Side-chain swaps in a minibinder against a Streptomyces WXG100 protein

A phenylalanine flanked by methionines lies near the middle of a long, largely helical surface on the target, a WXG100 family type VII secretion target from Streptomyces. The binder is an 83-residue miniprotein whose two helices run along this surface.

Target sequence: MADVTLEVQRANAAIDDMVKANTDMVNALTELLSQLGPLKASFSGQTATVYTDFQNQANAAIETMNSQFGMGAQSLKEMVDGQVAGDKRGSGMF

Starting binder sequence: MSEEEREREERRERRERIIREQEELVEEAEGIIEKFKTILELLEEIEDSEEIEILRRFIRRLRRLLRRFERPIDRLKRAIRRL

The two are predicted to dock like this:
Amino acid sequence: MADVTLEVQRANAAIDDMVKANTDMVNALTELLSQLGPLKASFSGQTATVYTDFQNQANAAIETMNSQFGMGAQSLKEMVDGQVAGDKRGSGMF
Amino acid sequence: MSEEEREREERRERRERIIREQEELVEEAEGIIEKFKTILELLEEIEDSEEIEILRRFIRRLRRLLRRFERPIDRLKRAIRRL
């Protein structure tokens, strides 16, 4: 009875921690790009090329974390919550 | 095996697959951050240190954030296996 509920609570807490870590990562990458904009003028031609490559990679990471990681975490949360609903039919909690 | 047991196993397998996909996304982000660390080292050889210090602090924060994924993912994997 309480064992499934406890494991669902643990799963949701872990998913929440993953979501918070993802949000903080996206915010940090976004801040980094904001800080890098003014610094670009300080770089020479070769260094500016390396910096631009990093900008592209950081933008790709932001997009990936916002879309794919966030959607996967939400799907996991919905599936874990659905597990409780399915088990309730057997426990008599309707 | 009953139909209910098969459905439960299928849901468990889907959850585990999504978790592996999340781990892969975190690994991709780690690779990008390590590439940035390499770029920062090259910049340190070429440019002055003040702007580099700002970038170094960001790389430390990003690496710390990456480590925050490890324990929640492990906890989730253990909880899912018990469902």
């Amino acid at each position: 009875m309480a064992d499934v509920t406890l494991e669902v609570q643990r799963a949701n807490a872990a998913i929440d921690d993953m979501v918070k870590a993802n949000t903080d990562m996206v915010n940090a990458l976004t801040e980094l790009l904001s800080q890098l904009g003014p610094l670009k003028a300080s770089f020479s031609g070769q260094t500016a090329t390396v910096y631009t490559d990093f900008q592209n990679q950081a933008n790709a990471a932001i997009e990936t974390m916002n879309s794919q990681f966030g959607m996967g975490a939400q799907s996991l949360k919905e599936m874990v919550d659905g597990q409780v609903a399915g088990d309730k039919r057997g426990s008599g909690m309707f | 095996m009953s139909e209910e047991e098969r459905e439960r196993e299928e849901r468990r397998e889907r959850r585990e697959r999504i978790i592996r996909e999340q781990e892969e996304l975190v690994e991709e982000a780690e690779g990008i951050i390590e590439k940035f660390k390499t770029i920062l080292e090259l910049l340190e050889e070429i440019e002055d240190s003040e702007e580099i210090e700002i970038l170094r602090r960001f790389i430390r924060r990003l690496r710390r954030l990456l480590r925050r994924f490890e324990r929640p993912i492990d906890r989730l994997k253990r909880a899912i296996r018990r469902l």

All structures and binding effects here are computed from a model's assessment of the interface, and none is measured. Each trial is built on, and compared with, the best design so far, called the reference.

Trial 1. E4Q removes a negative charge near the start of the binder's first helix, where E4 has no stable contact with the target. With this swap, the binder is predicted to hold the target about as tightly as the reference does. Q4 also stays out of contact, which probably explains why its charge matters little, although a few contacts change elsewhere. The swap is not kept.

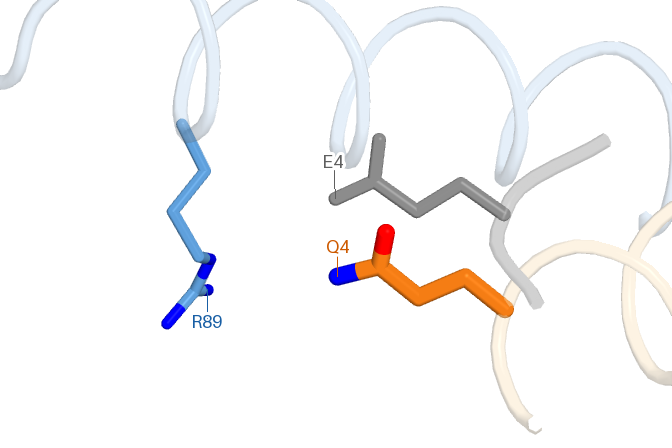
E4Q near target R89, with the old side chain in gray, the new one in orange and the target in blue. These views use one predicted model apiece and draw its polar contacts as dashes; the discussion ignores those that don't recur across predictions.

Trial 2. I73V shortens a side chain in the binder's second helix that rests against target M18. The modeled complex suggests that this greatly loosens binding. The variant cannot be placed reliably on the target, so its contacts are unknown. Valine lacks just one carbon, but that reach may be needed to meet the methionine or to support the binder's own core. I73 stays.

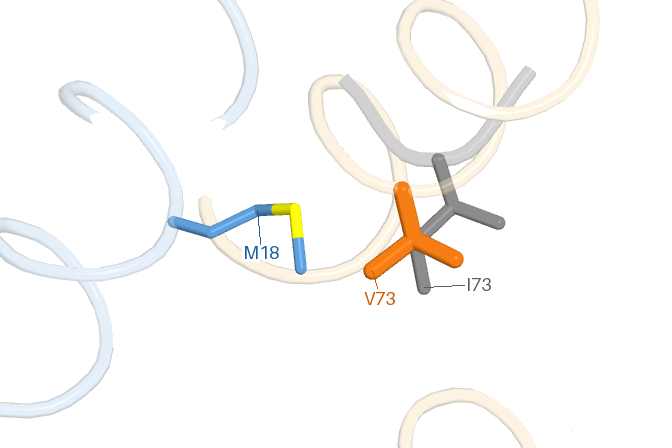
I73V beside target M18.

Trial 3. K35Q replaces a first-helix lysine that only grazes target Q57. The model's verdict is improved binding. The binder's new glutamine forms a hydrogen bond with target Q57, plausibly because a shorter, neutral amide pairs more readily with that side chain than a long, flexible lysine does. K35Q enters the reference.

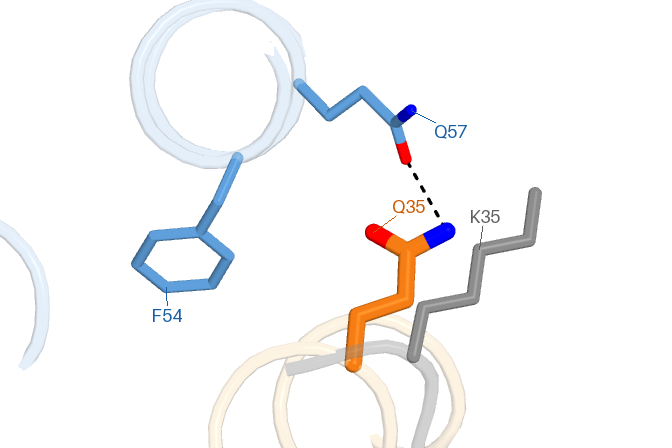
K35Q with target F54 and Q57.

Trial 4. I18L moves the branch point of a first-helix side chain lying against target G72, L76 and M79. Compared with the reference, it produces roughly equivalent predicted binding. The leucine keeps target L76 and M79 and exchanges G72 for S75, while binder I19 loses touch with target L76. Either aliphatic shape seems able to cover this patch in the present pose, and I18 is retained.

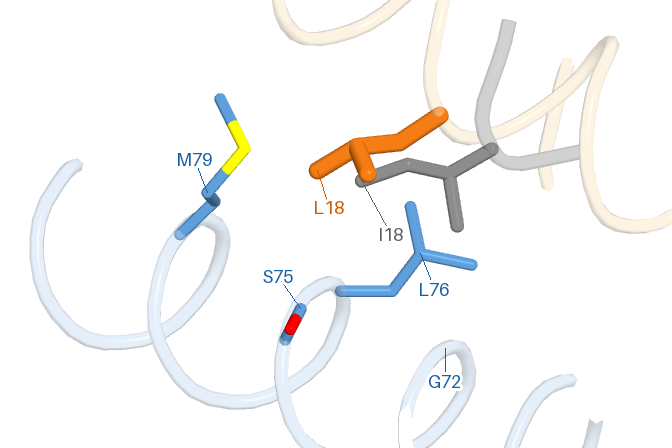
I18L among target G72, S75, L76 and M79.

Trial 5. E21A trims a first-helix glutamate that has no lasting partner on the target. This variant is predicted to bind far more tightly. A21 settles against target M79 and the pose shifts: binder I18 leaves target G72 and L76 and reaches V80 and Q83, while binder R14 gains a hydrogen bond to target Q83. A methyl group probably permits a close approach to the methionine that a larger, charged side chain discourages. E21A is carried forward.

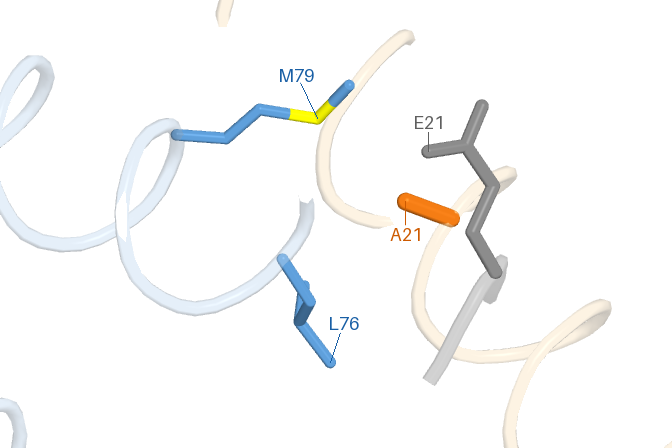
E21A with target L76 and M79, the old binder superposed on the new pose.

Trial 6. L83K puts a positive charge on the binder's last residue, a leucine that lightly brushes target V4, E7 and V8. Modeling suggests a large loss of binding, and no dependable pose emerges. Lysine might seem a natural partner for target E7, but the neighboring valines may call for a nonpolar group. The leucine's faint contacts do not explain the size of the effect. L83 remains.

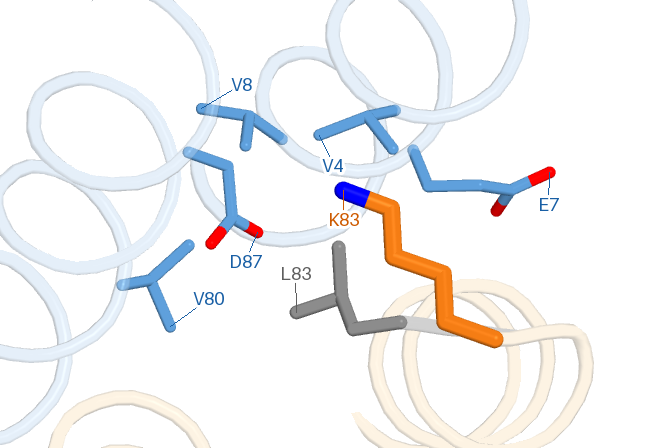
L83K laid onto the earlier design's pose, with target V4, E7, V8, V80 and D87.

Trial 7. L55W enlarges a residue early in the binder's second helix that sits against target L32. The computed result is severely impaired binding. Tryptophan spreads over target L32, Q35, L36 and L39, but the pose moves, and binder R14 and I18 lose their hold on target Q83. The bulky ring may lever the binder out of position, so that wider local contact comes at the expense of the distant end. The swap is dropped.

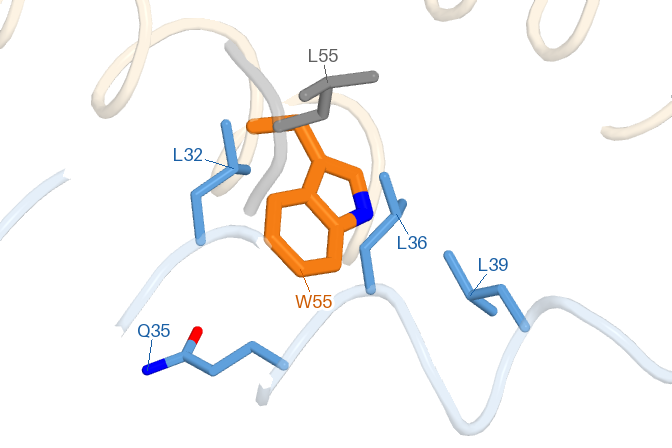
L55W against target L32, Q35, L36 and L39.

Trial 8. I18P introduces proline into the binder's first helix, where the isoleucine now contacts target M79, V80 and Q83. Relative to the reference, it gives looser predicted binding. In an altered pose, P18 touches only target L76, and both the R14 hydrogen bond and the A21 contact gained in trial 5 disappear. Unlike the leucine tried earlier, proline has little reach and cannot donate a backbone hydrogen bond, so it likely harms both packing and helix. I18 stays.

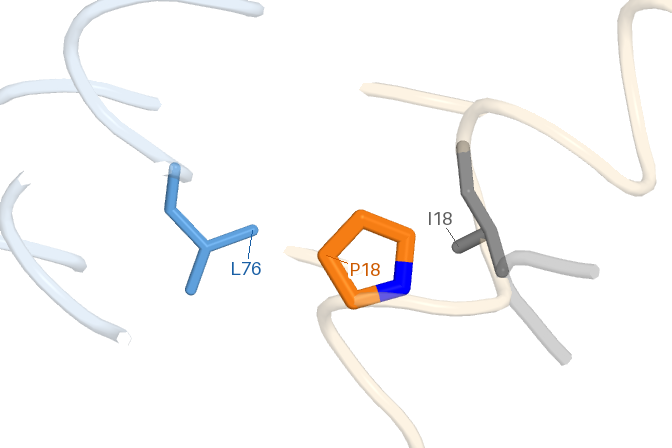
I18P by target L76, the old binder superposed on the new pose.

Trial 9. L62E places an acid midway along the binder's second helix, where leucine meets target L29. The variant is expected to bind much more loosely. Glutamate lies against target A28, L29 and L32, none of which can compensate its charge. The binder also shifts, with I18 losing target M79 and V80. The cost of stripping water from a carboxylate in such nonpolar surroundings is the likely cause, and L62 is retained.

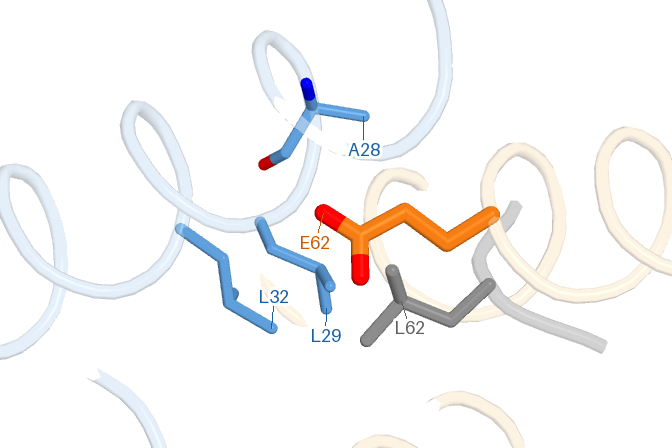
L62E with target A28, L29 and L32.

Trial 10. I39N makes a first-helix position polar where isoleucine nestles among target L29, F54, Q57 and A58. The modeled complex points to weaker binding. Asparagine touches target V50 and F54 and hydrogen-bonds to Q57, but gives up L29 and A58 as the pose changes. The new bond apparently cannot repay the lost hydrophobic packing. The reference is unchanged.

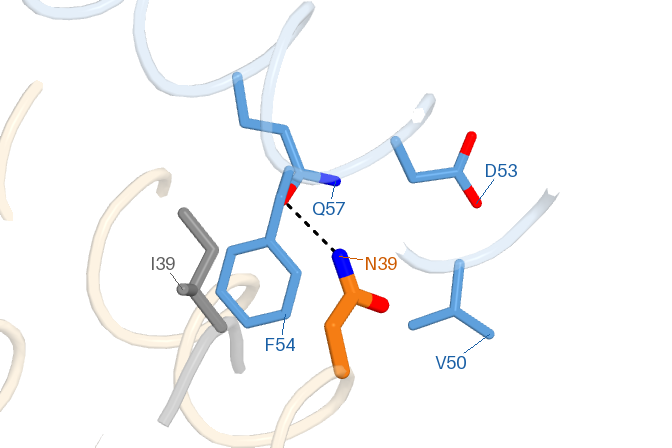
I39N with target V50, D53, F54 and Q57, the old binder superposed on the new pose.

Trial 11. A79G removes a methyl group, late in the binder's second helix, that contacts target A11. The model reports essentially unaltered binding. Glycine barely reaches target E7 and A11, which suggests that the methyl contributes little and that a more flexible backbone is tolerable so near the chain's end. A79 is left in place.

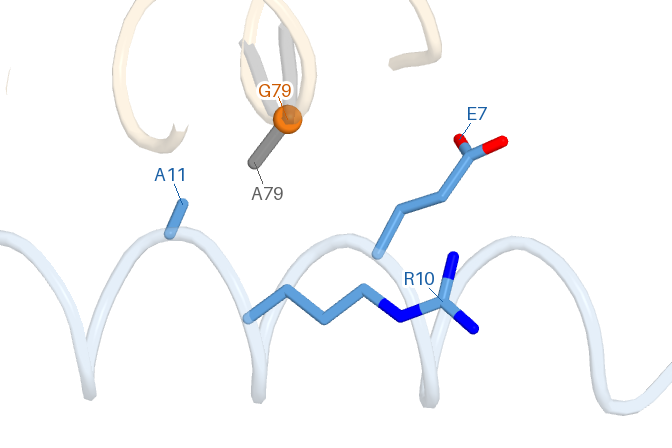
A79G near target E7, R10 and A11.

Trial 12. E28Y/A29S changes adjacent residues in the binder's first helix, where E28 leans on target Q68 and A29 skims target M18 and F69. Together the swaps produce tighter predicted binding. Y28 and S29 keep the same partners, while binder L83 gains firmer contact with target V8 and binder R82 loses its salt bridge to target E7. The aromatic ring may offer Q68 a broader surface, but the contacts give no clear explanation, and neither swap can be credited alone. Both join the reference.

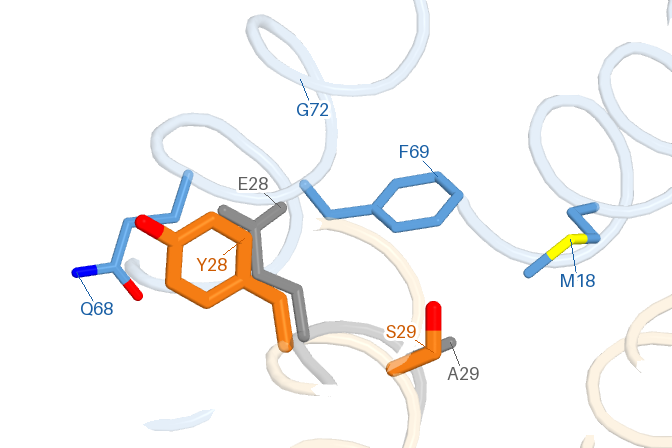
E28Y/A29S with target M18, Q68, F69 and G72.

Trial 13. L65K substitutes lysine for a second-helix leucine lying on target D24 and M25. The variant is predicted to bind much like the reference. K65 forms a salt bridge with target D24 but no longer touches M25, and binder R68 loses its own bridge to D24. One ion pair seems simply to replace another, and the swap is not adopted.

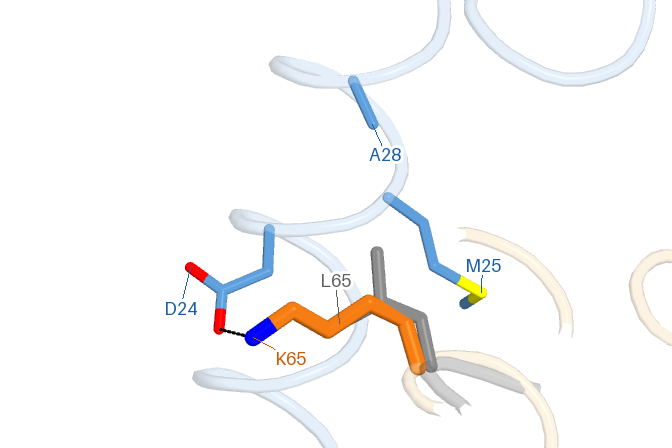
L65K beside target D24, M25 and A28.

Trial 14. L25S/I46M alters two distant points on the binder's first helix: L25 covers target F69, G72 and A73, and I46 covers target T47, V50 and Y51. The modeled complex suggests that the pair loosens binding sharply. S25 makes no persistent contact, and M46 keeps T47 and V50 but loses Y51. Hydrogen bonds from binder R14 to target Q83 and from binder S49 to target T47 also vanish. Uncovering the target's central phenylalanine is a plausible cause, though the swaps are not tested separately. Neither is kept.

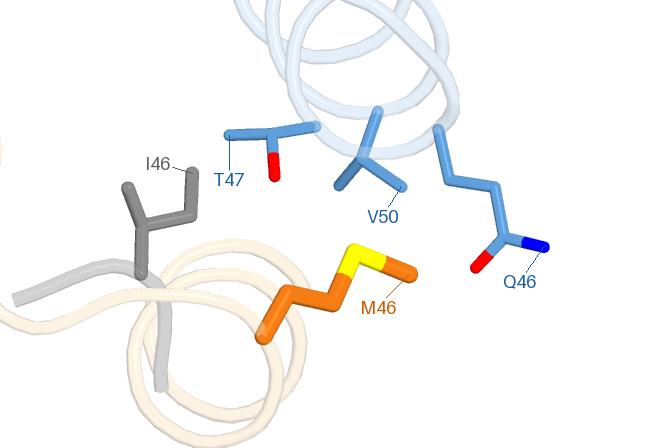
The I46M swap with target Q46, T47 and V50, the old binder superposed on the new pose.

Trial 15. Q35M revisits the binder glutamine from trial 3, which now rests on target A61. The computed outcome is little change in binding. Methionine extends over target A60, A61 and T64 to no evident advantage. Since the earlier hydrogen bond to target Q57 is already absent from the reference, either neutral side chain appears to serve in this pose. The binder keeps Q35.

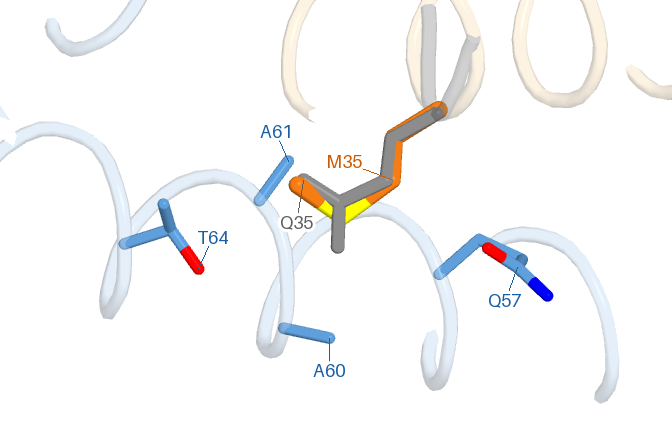
Q35M with target Q57, A60, A61 and T64.

Trial 16. I39E brings a negative charge to the binder position enclosed by target L29, F54, Q57 and A58. Compared with the reference, it produces far looser predicted binding. In a displaced pose, glutamate keeps contact with target F54 alone and sits near the like-charged target D53. As with asparagine, hydrophobic packing is lost, and the added repulsion may explain why this penalty is larger. The swap is rejected.

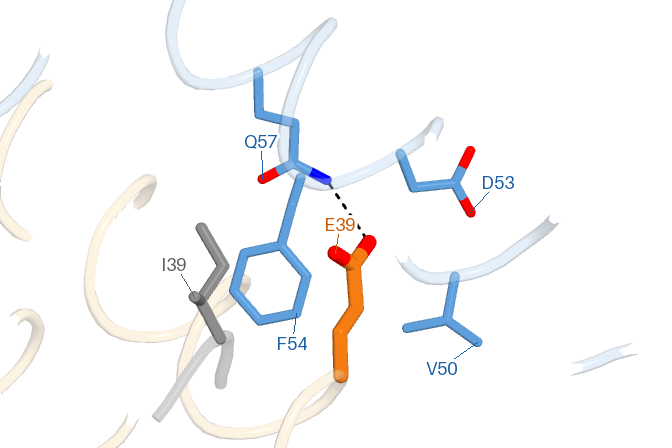
I39E with target V50, D53, F54 and Q57, the old binder superposed on the new pose.

The best design overall is the reference established in trial 12, carrying E21A/E28Y/A29S/K35Q. Its interface is modeled with confidence, and it is predicted to bind far better than the starting design.

Final binder sequence: MSEEEREREERRERRERIIRAQEELVEYSEGIIEQFKTILELLEEIEDSEEIEILRRFIRRLRRLLRRFERPIDRLKRAIRRL

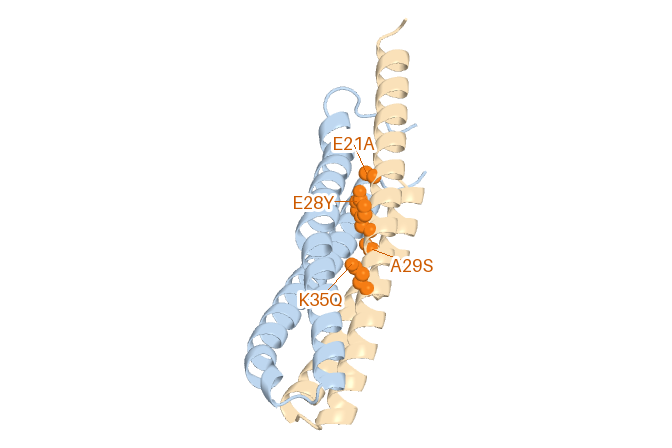
The whole final complex, with the target in pale blue, the binder in pale orange and side chains that differ from the start as orange spheres.

Against this target, the predictions favor a long hydrophobic seam built mainly from medium-sized aliphatic side chains. On the binder, these are I18 against target M79 and V80, I39 against target L29 and F54, L55 against target L32, L62 against target L29, and I73 against target M18. Binder L83 is also preferred to lysine near target V8. Binder L25, over target F69, probably belongs to this group, although it is changed only in a pair. Binder F36, F58 and F69 add aromatic contacts whose importance is untested.

Beside the seam, the predictions favor a small residue, alanine, at binder position 21 facing target M79, a neutral side chain at position 35, and Y28 together with S29. Polar links in the final model include binder R14 to target Q83 and binder R75 to target D17, while binder positions 4, 65 and 79 tolerate the swaps tried. The changes to avoid are polar or charged groups in the seam, especially an acid near target D53, along with proline at binder position 18, tryptophan at 55 and a shorter side chain at 73. Added local contacts are not enough in themselves, since several variants that gain them also shift the pose and are predicted to bind less well.